Side-chain substitutions in a nanobody directed at a DUF2071 domain-containing protein

The surface that the binder covers is a stretch of β-strands and their adjoining loops on a DUF2071 domain-containing protein from Candidatus Poseidoniales. It mixes small polar residues with a few hydrophobic ones and carries several acidic side chains. The binder is a 124-residue nanobody (VHH) that reaches this surface with its CDR1 and CDR3 loops. None of these binders has been made or tested; all structures and effects on binding are computed.

Target sequence, possibly one domain of the full protein: MSRFKIEQWSEICPFFISFFSTIKGEVVQDENQISFSSHPDSVDTSIQLFRDGTFGATMPLHGIESKVAEVHFQTELHCITFTGEKIQYTYRIPPQLIPHGGI

Starting binder sequence: QVQLQESGGGLVQAGGSLRLSCAASGRTFTIRIMGWFRQAPGKEREFVAAIRWSDGSTYDADSVKGRFAISRDNAKNTVYLQMNSLKPEDTAVYYCAASRIGLGMANSRYYAYWGQGTQVTVSS

Backbone model:
Amino acid sequence: MSRFKIEQWSEICPFFISFFSTIKGEVVQDENQISFSSHPDSVDTSIQLFRDGTFGATMPLHGIESKVAEVHFQTELHCITFTGEKIQYTYRIPPQLIPHGGI
Amino acid sequence: QVQLQESGGGLVQAGGSLRLSCAASGRTFTIRIMGWFRQAPGKEREFVAAIRWSDGSTYDADSVKGRFAISRDNAKNTVYLQMNSLKPEDTAVYYCAASRIGLGMANSRYYAYWGQGTQVTVSS
Repeated sequence: MSRFKIEQWSEICPFFISFFSTIKGEVVQDENQISFSSHPDSVDTSIQLFRDGTFGATMPLHGIESKVAEVHFQTELHCITFTGEKIQYTYRIPPQLIPHGGI
Repeated sequence: QVQLQESGGGLVQAGGSLRLSCAASGRTFTIRIMGWFRQAPGKEREFVAAIRWSDGSTYDADSVKGRFAISRDNAKNTVYLQMNSLKPEDTAVYYCAASRIGLGMANSRYYAYWGQGTQVTVSS
């Protein structure tokens, strides 16, 4: 299962950690939020998701703030789709942050 | 994670100036925005000013625009708030805060790290 309603927070957080586990950057979780930030020497991106569905994300050329009810992890596509009453936003991991499969 | 320590608060006469400092330590490489908030007794915490780390751009609340200026130290993880032309209405506890996300500069929700605050008192 890779699609969650925001109320499934206890299931979202482990998936978020797993999703970013191979991506260059850092995940930080506390009681009410989970977030990913890239390292400063690579492409600048961040995303933060709150327990109540509030989220924000930044990319080099855009930023977005909204509120969502559903999170869909698409690990093989390196993206997460966030869906709310008035929005659908896909956070796509910049390729520079994805480790190459070769040695 | 990140620890924030404010300094420079105190008592000052109306029309005077004061400079607050905030030093960040720990895993500071994740910081995208640093800012100042304030809270007067019986009031909600309000945004004062913020600076984006990547390009140094600043954003000030309308209530302090032209009187306060946020800046940063090039060599350190330190931000400053220069407060000029102080008024009794500026009396509050001033909090330094840091965000790991590069947007919502005035939105306290996005600030993950908070200092303990420093008191500023402006007397008539």

Residues are numbered sequentially along each chain, without an antibody numbering scheme. In the starting model, CDR1 lies against target E26 and the loop from S38 to D44, while CDR3 crosses the strands bearing target V28, S37, F50, G56 and E65. Each variant is made from, and compared with, the parent sequence, meaning the best design up to that point.

1. Y110->W. Binder Y110, in CDR3, rests against target F50, G56 and E65, and forms hydrogen bonds with E65 and the backbone of F55. The binder with Y110->W is predicted to bind the target more avidly than the parent sequence. The tryptophan loses those hydrogen bonds but lies across target Q48, F50, T54, F55, G56 and E65. Broader coverage by the indole ring probably outweighs the polar contacts given up, and G56, having no side chain, leaves room for a flat ring. W110 is carried forward.

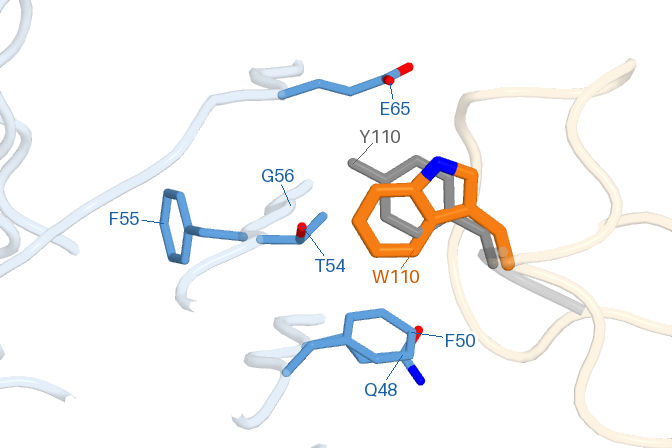
Y110->W among target Q48, F50, T54, F55, G56 and E65, with the old side chain in gray, the new one in orange and target residues in blue. Dashes in these pictures mark polar contacts in a single prediction; the description keeps to bonds found in a majority of the models.

2. A112->I. Binder A112, late in CDR3, makes no steady contact with the target. The model suggests that A112->I raises affinity. The isoleucine reaches target Q33, while binder R100 exchanges its hydrogen bond to Q33 for bonds to target S37 and the backbone of E26. The gain may come from the added nonpolar contact, the repositioned arginine or both. I112 joins the parent sequence.

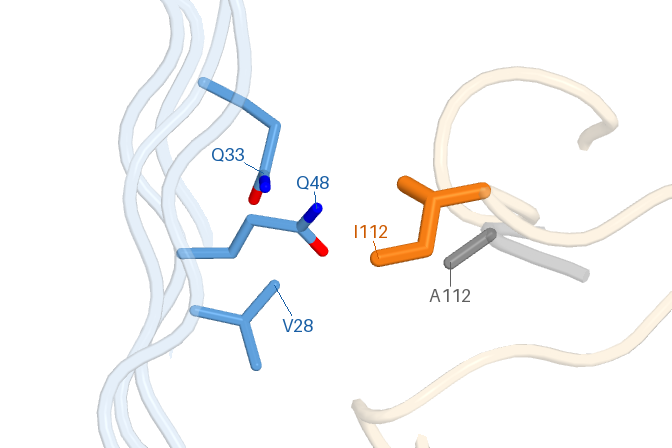
A112->I beside target V28, Q33 and Q48.

3. I101->L. Binder I101, in CDR3, sits against target I47 and G56. For I101->L, the prediction is that binding is essentially unaffected. The leucine touches target S46, G56, A57 and T58, and binder T30 and R32 gain hydrogen bonds to target S37, with R32 also reaching the backbone of T45. However, binder R100 loses a bond to S37, and binder L103 loses contact with G56. In this parent the gains and losses appear to cancel, and I101 stays.

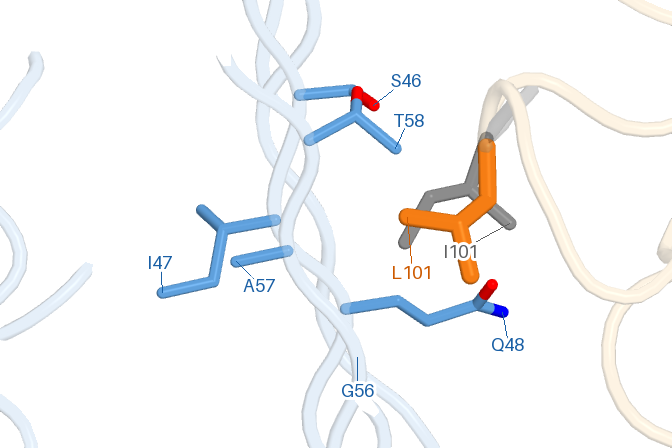
I101->L with target S46, I47, Q48, G56, A57 and T58.

4. G104->S. Binder G104, in CDR3, only grazes target E65. When it is replaced by serine, the computed outcome is no appreciable change in binding. The serine forms hydrogen bonds to E65 through both its backbone and its side chain. Such bonds may do little more than replace those that each group would make with water. The substitution is not retained.

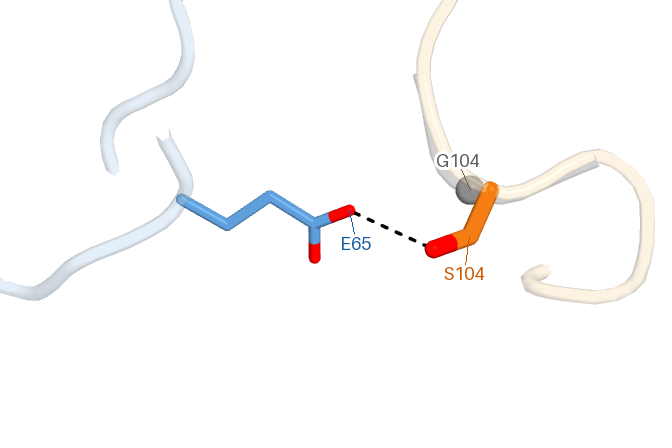
G104->S next to target E65.

5. I101->K. The position is again binder I101, whose aliphatic side chain meets target I47 and G56. In the I101->K variant, modelled binding is far weaker than in the parent sequence. The lysine keeps contact with G56 and forms a salt bridge with target E65, but it leaves I47, and binder L103 comes away from G56. The salt bridge apparently cannot pay for placing a charge where a hydrophobic side chain fitted. The parent keeps I101.

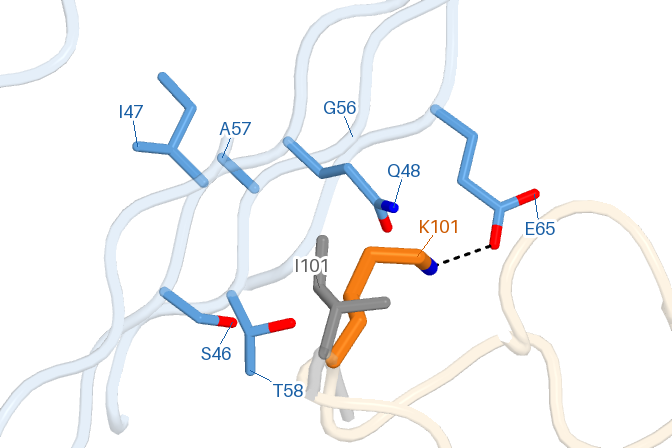
I101->K with target S46, I47, Q48, G56, A57, T58 and E65.

6. G102->P. Binder G102, in CDR3, makes only marginal contact with target S46 and T58. The binder with G102->P is expected to hold the target more tightly than the parent does. The proline ring settles against T58, binder R100 gains contact with target S37 and a backbone hydrogen bond to S46, and binder I101 also reaches S46, although binder L103 loses target G63. Proline restricts a backbone that glycine leaves flexible, so it plausibly holds the loop in a shape that suits these strands. P102 is carried forward.

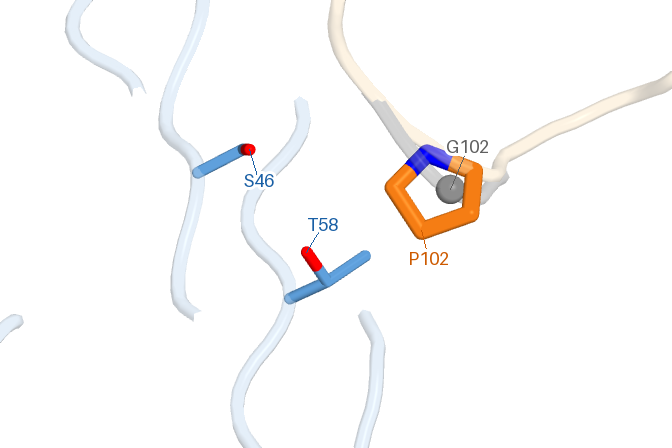
G102->P near target S46 and T58.

7. R100->W. Binder R100, in CDR3, lies against target V28 and S37, forms a salt bridge with E26, and donates hydrogen bonds to S35 and the E26 backbone; its own backbone bonds to S37 and S46. The model suggests that R100->W leaves affinity much lower than before. The tryptophan touches target E26, V27, V28, F36 and S37, but of the polar contacts only the backbone bond to S46 survives. Binder I101 also loses target A57 and T58. A rigid indole probably cannot replace a flexible, charged side chain able to donate hydrogen bonds in several directions. R100 stays.

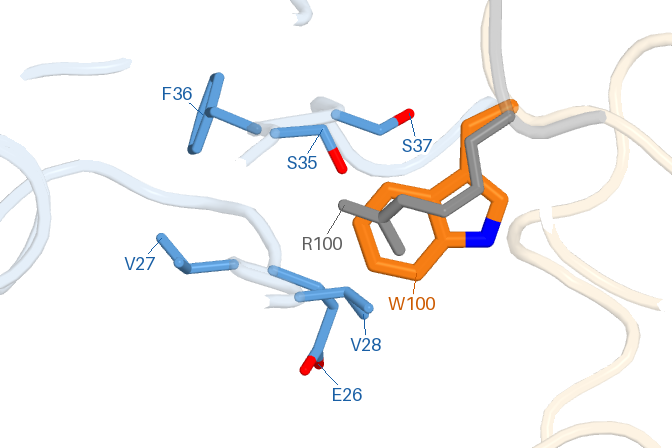
R100->W with target E26, V27, V28, S35, F36 and S37.

8. I101->L. With P102 now beside it, binder I101 contacts target S46, I47, Q48, G56, A57 and T58. The predicted result of I101->L in this parent is poorer binding. The leucine retains only S46 and G56. The same substitution is neutral in variant 3, which suggests that the proline-containing loop seats the β-branched isoleucine more fully and leaves its isomer less freedom to adjust. I101 is kept.

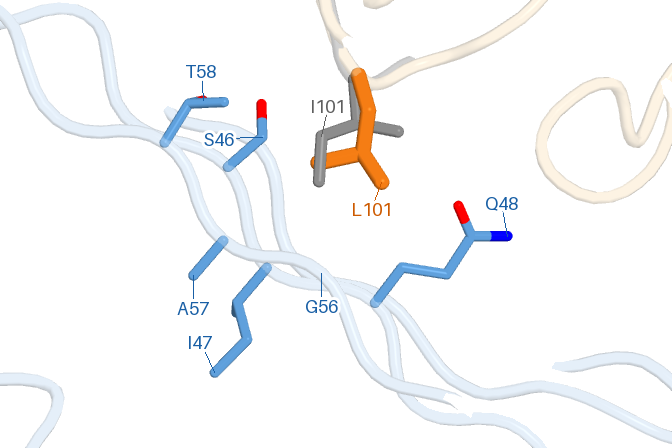
I101->L among target S46, I47, Q48, G56, A57 and T58.

9. T30->G. Binder T30, in CDR1, leans on target S37. With T30->G, the calculated outcome is no real change in binding. The glycine scarcely reaches S37, and binder R100 loses its nonpolar contact with the same residue. These contacts seem to contribute little in this parent, which remains as it is.

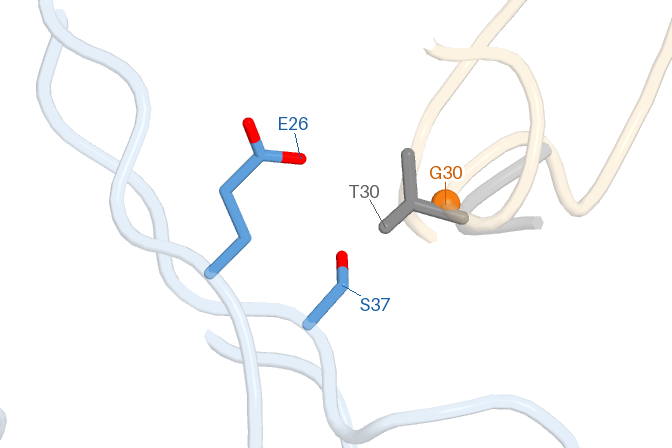
T30->G near target E26 and S37.

10. G104->S. In the parent that now carries P102, binder G104 still only brushes target E65. In the G104->S variant, predicted binding is about as strong as in the parent sequence. The serine backbone forms a hydrogen bond to E65, and binder W110 gains one to the same glutamate. As in variant 4, extra hydrogen bonds to this carboxylate bring no evident benefit, and G104 stays.

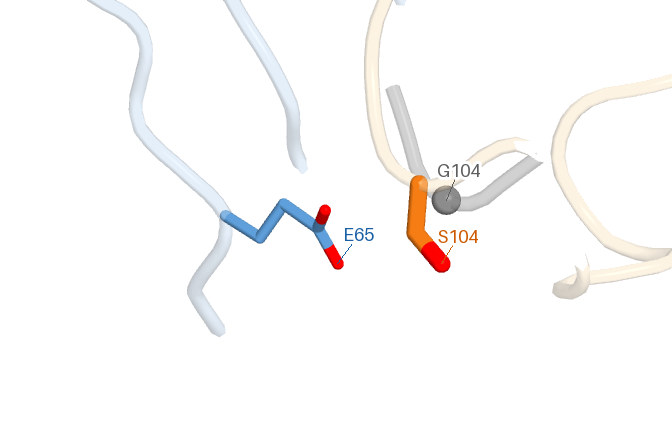
G104->S beside target E65.

11. F29->L. Binder F29, in CDR1, contacts target E26 and the loop residues H39 and P40. According to the model, the binder with F29->L should bind more avidly than the parent sequence. The leucine keeps H39 and P40 but leaves E26, as does binder R27. Binder T30 now meets E26, binder R32 gains a hydrogen bond to the target S38 side chain, and binder R100 gains one to the S35 backbone. The smaller side chain may let its neighbors settle more favorably while still covering the target loop. L29 is carried forward.

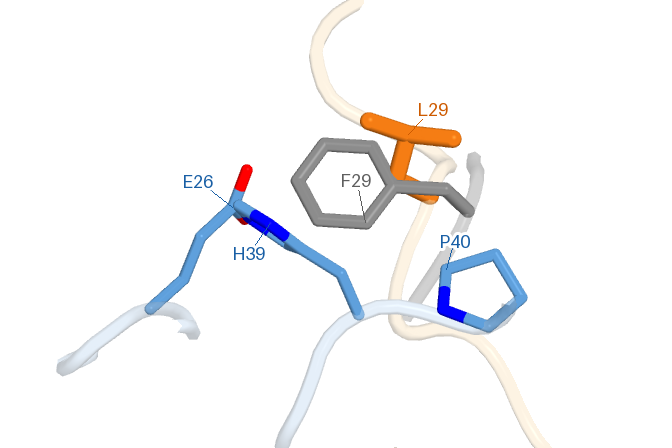
F29->L with target E26, H39 and P40.

12. R100->W. Binder R100 now forms hydrogen bonds with the target S35 side chain and the backbones of E26 and S35, lies against V28 and S37, and bonds through its own backbone to S37 and S46. The model suggests that R100->W lowers affinity sharply. The tryptophan spreads over target E26, V27, V28, S35, F36 and S37 without any of those hydrogen bonds, and binder I112 loses target Q33. This parent shows no salt bridge at R100, so lost hydrogen bonding is the likelier explanation common to this variant and variant 7. The arginine is retained.

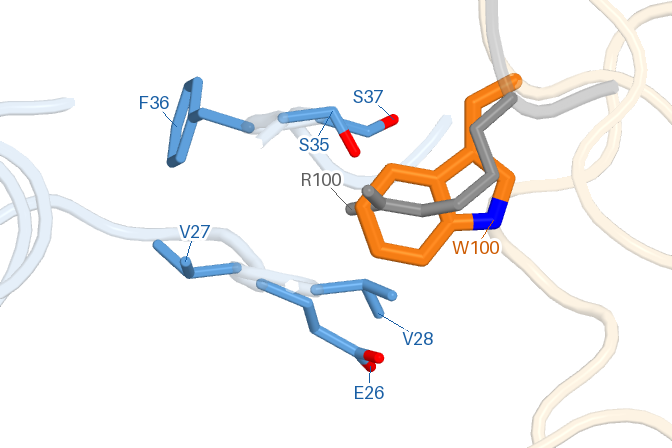
R100->W among target E26, V27, V28, S35, F36 and S37.

13. L103->H. Binder L103, in CDR3, lies against target G56, T58 and E65. For L103->H, the prediction is far poorer binding. The histidine makes only glancing contact with target T58, G63 and E65. Contacts shift elsewhere too, and those newly made by binder T30, R32 and R100 in variant 11 are lost. A flat, polar imidazole probably fits badly in a space suited to a branched hydrocarbon. L103 stays.

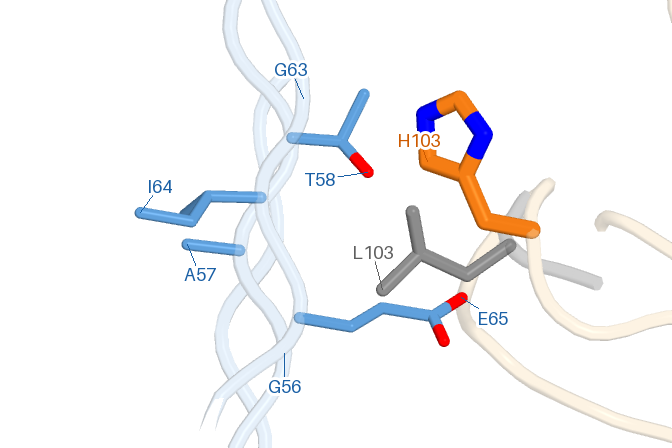
L103->H with target G56, A57, T58, G63, I64 and E65.

14. R109->K. Binder R109, in CDR3, runs along target F50 and T54, forming a salt bridge with D52 and a hydrogen bond with T54. When lysine takes its place, computed binding is practically unchanged. The lysine preserves the salt bridge and the contact with F50 and T54, losing only the hydrogen bond. A long side chain with a positive tip appears to be sufficient here. With no gain, the parent keeps R109.

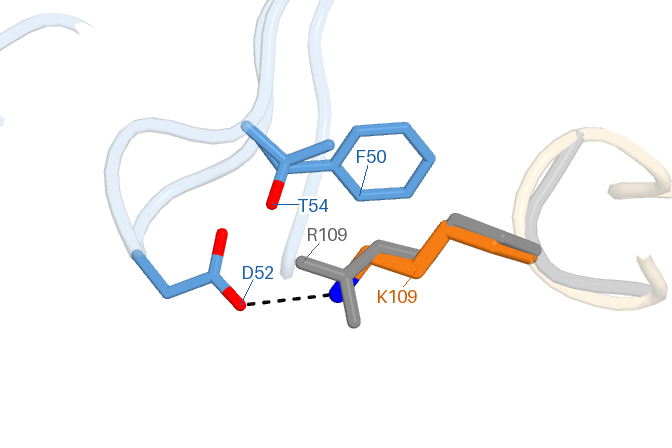
R109->K beside target F50, D52 and T54.

15. L29->W. Binder L29 rests on target H39 and P40. In the L29->W variant, the modelled association is weaker than in the parent sequence. The tryptophan keeps both contacts and reaches target E26, as the original phenylalanine does. Binder T30, however, loses target E26 and S37, and binder R32 loses its bond to the S38 side chain. Together with variant 11, this suggests that an aromatic ring here crowds the rest of CDR1 out of its preferred position. L29 is kept.

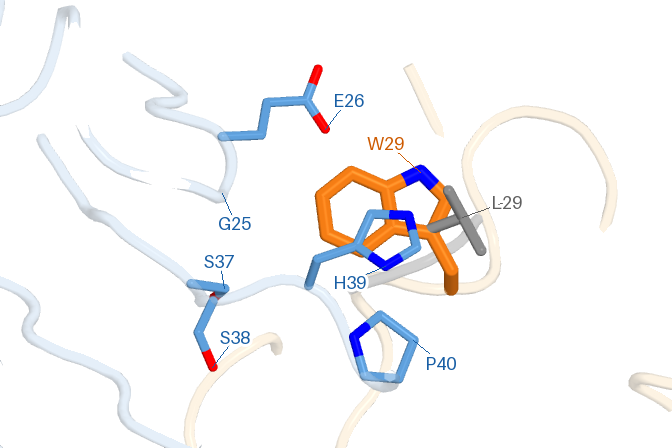
L29->W with target G25, E26, S37, S38, H39 and P40.

16. R109->F. Binder R109 pairs with target D52, bonds to T54 and lies along F50 and T54. The binder with R109->F is predicted to bind less avidly than the parent sequence. The phenylalanine still touches F50 and T54 but has no polar group for D52 or T54, and binder R100 loses its bond to the target S35 backbone. Since lysine is tolerated without the T54 hydrogen bond, the missing salt bridge is the probable cause. R109 stays.

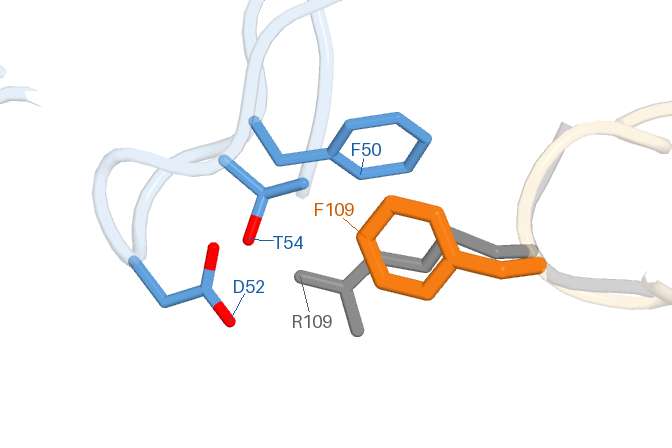
R109->F with target F50, D52 and T54.

17. I112->L. Binder I112 contacts target Q33. The model suggests that I112->L leaves affinity about where it was. The leucine keeps Q33 and adds target V28, while binder R100 loses its hydrogen bond to the S35 backbone. Either isomer seems able to supply the reach that alanine lacks. The parent retains I112.

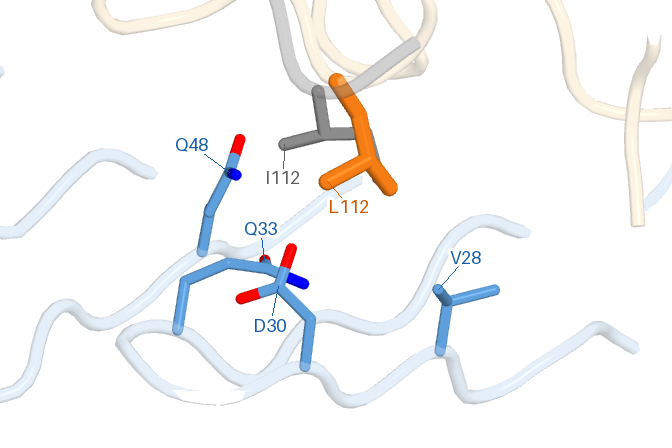
I112->L near target V28, D30, Q33 and Q48.

18. R109->N. Binder R109 spans target F50 and T54, with its hydrogen bond to T54 and its salt bridge to D52. The expected result of R109->N is poorer binding. The short, neutral asparagine hardly reaches F50 and loses D52 and T54 altogether. The substitutions at this position are consistent with a need for a positive charge within reach of D52. R109 is kept.

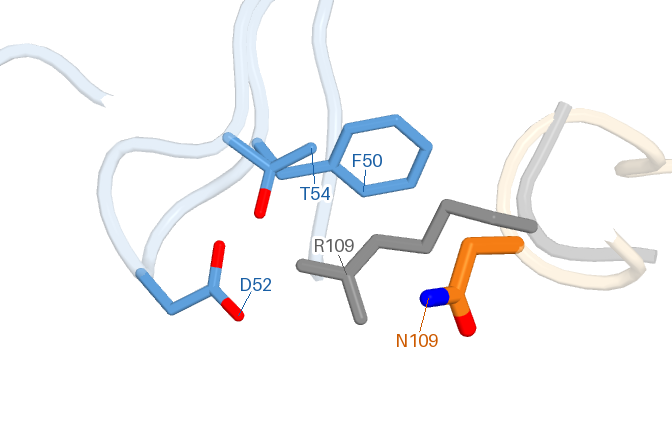
R109->N near target F50, D52 and T54.

19. L103->I. Binder L103 sits against target G56, T58 and E65. With L103->I, the computed outcome is no meaningful change in binding. The isoleucine touches the same target residues. Set beside the histidine of variant 13, this suggests that aliphatic character matters here more than the position of the branch. The parent sequence is unchanged.

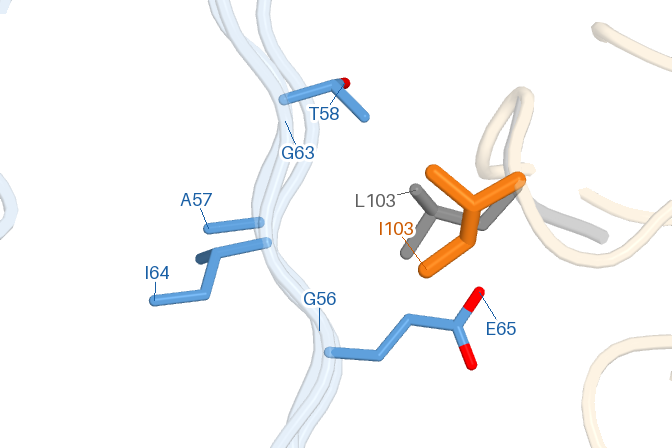
L103->I with target G56, A57, T58, G63, I64 and E65.

The best design overall is variant 11, which differs from the start by F29->L/G102->P/Y110->W/A112->I. It is predicted to bind far better than the starting binder, and its interface is modelled with confidence.

Final binder sequence: QVQLQESGGGLVQAGGSLRLSCAASGRTLTIRIMGWFRQAPGKEREFVAAIRWSDGSTYDADSVKGRFAISRDNAKNTVYLQMNSLKPEDTAVYYCAASRIPLGMANSRWYIYWGQGTQVTVSS

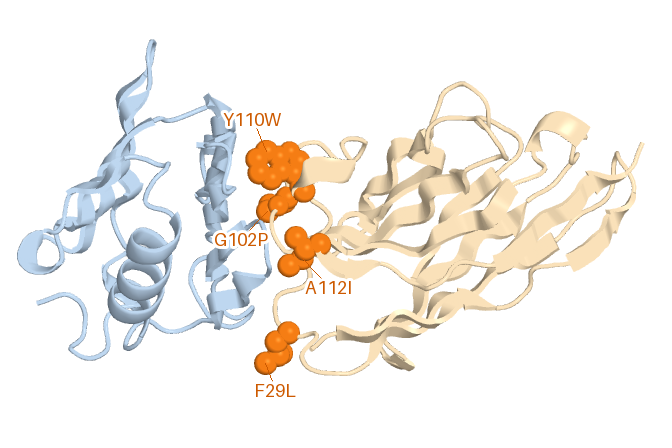
The whole final complex, with the target in pale blue, the binder in pale orange and the side chains that differ from the start as orange spheres.

Against this target, the predictions favor a CDR3 that lays nonpolar side chains over the strands around target G56 and T58: isoleucine at binder position 101, proline at 102, leucine or isoleucine at 103, and tryptophan at 110, extending to target F50. Isoleucine or leucine at 112 reaches target Q33. Polar anchors flank this patch. Binder R100 supplies hydrogen bonds to target S35 and the E26 backbone, and arginine or lysine at 109 pairs with target D52. In CDR1, the models prefer leucine at 29 against target H39 and P40. Binder R32 keeps its salt bridge to target D44, although its importance is not probed by substitution.

The predictions argue most strongly against tryptophan at binder position 100, lysine at 101 and histidine at 103. They also disfavor aromatic bulk at 29, a neutral residue at 109, and leucine at 101 once P102 is present. Added hydrogen bonds from position 104 to target E65 bring no predicted gain.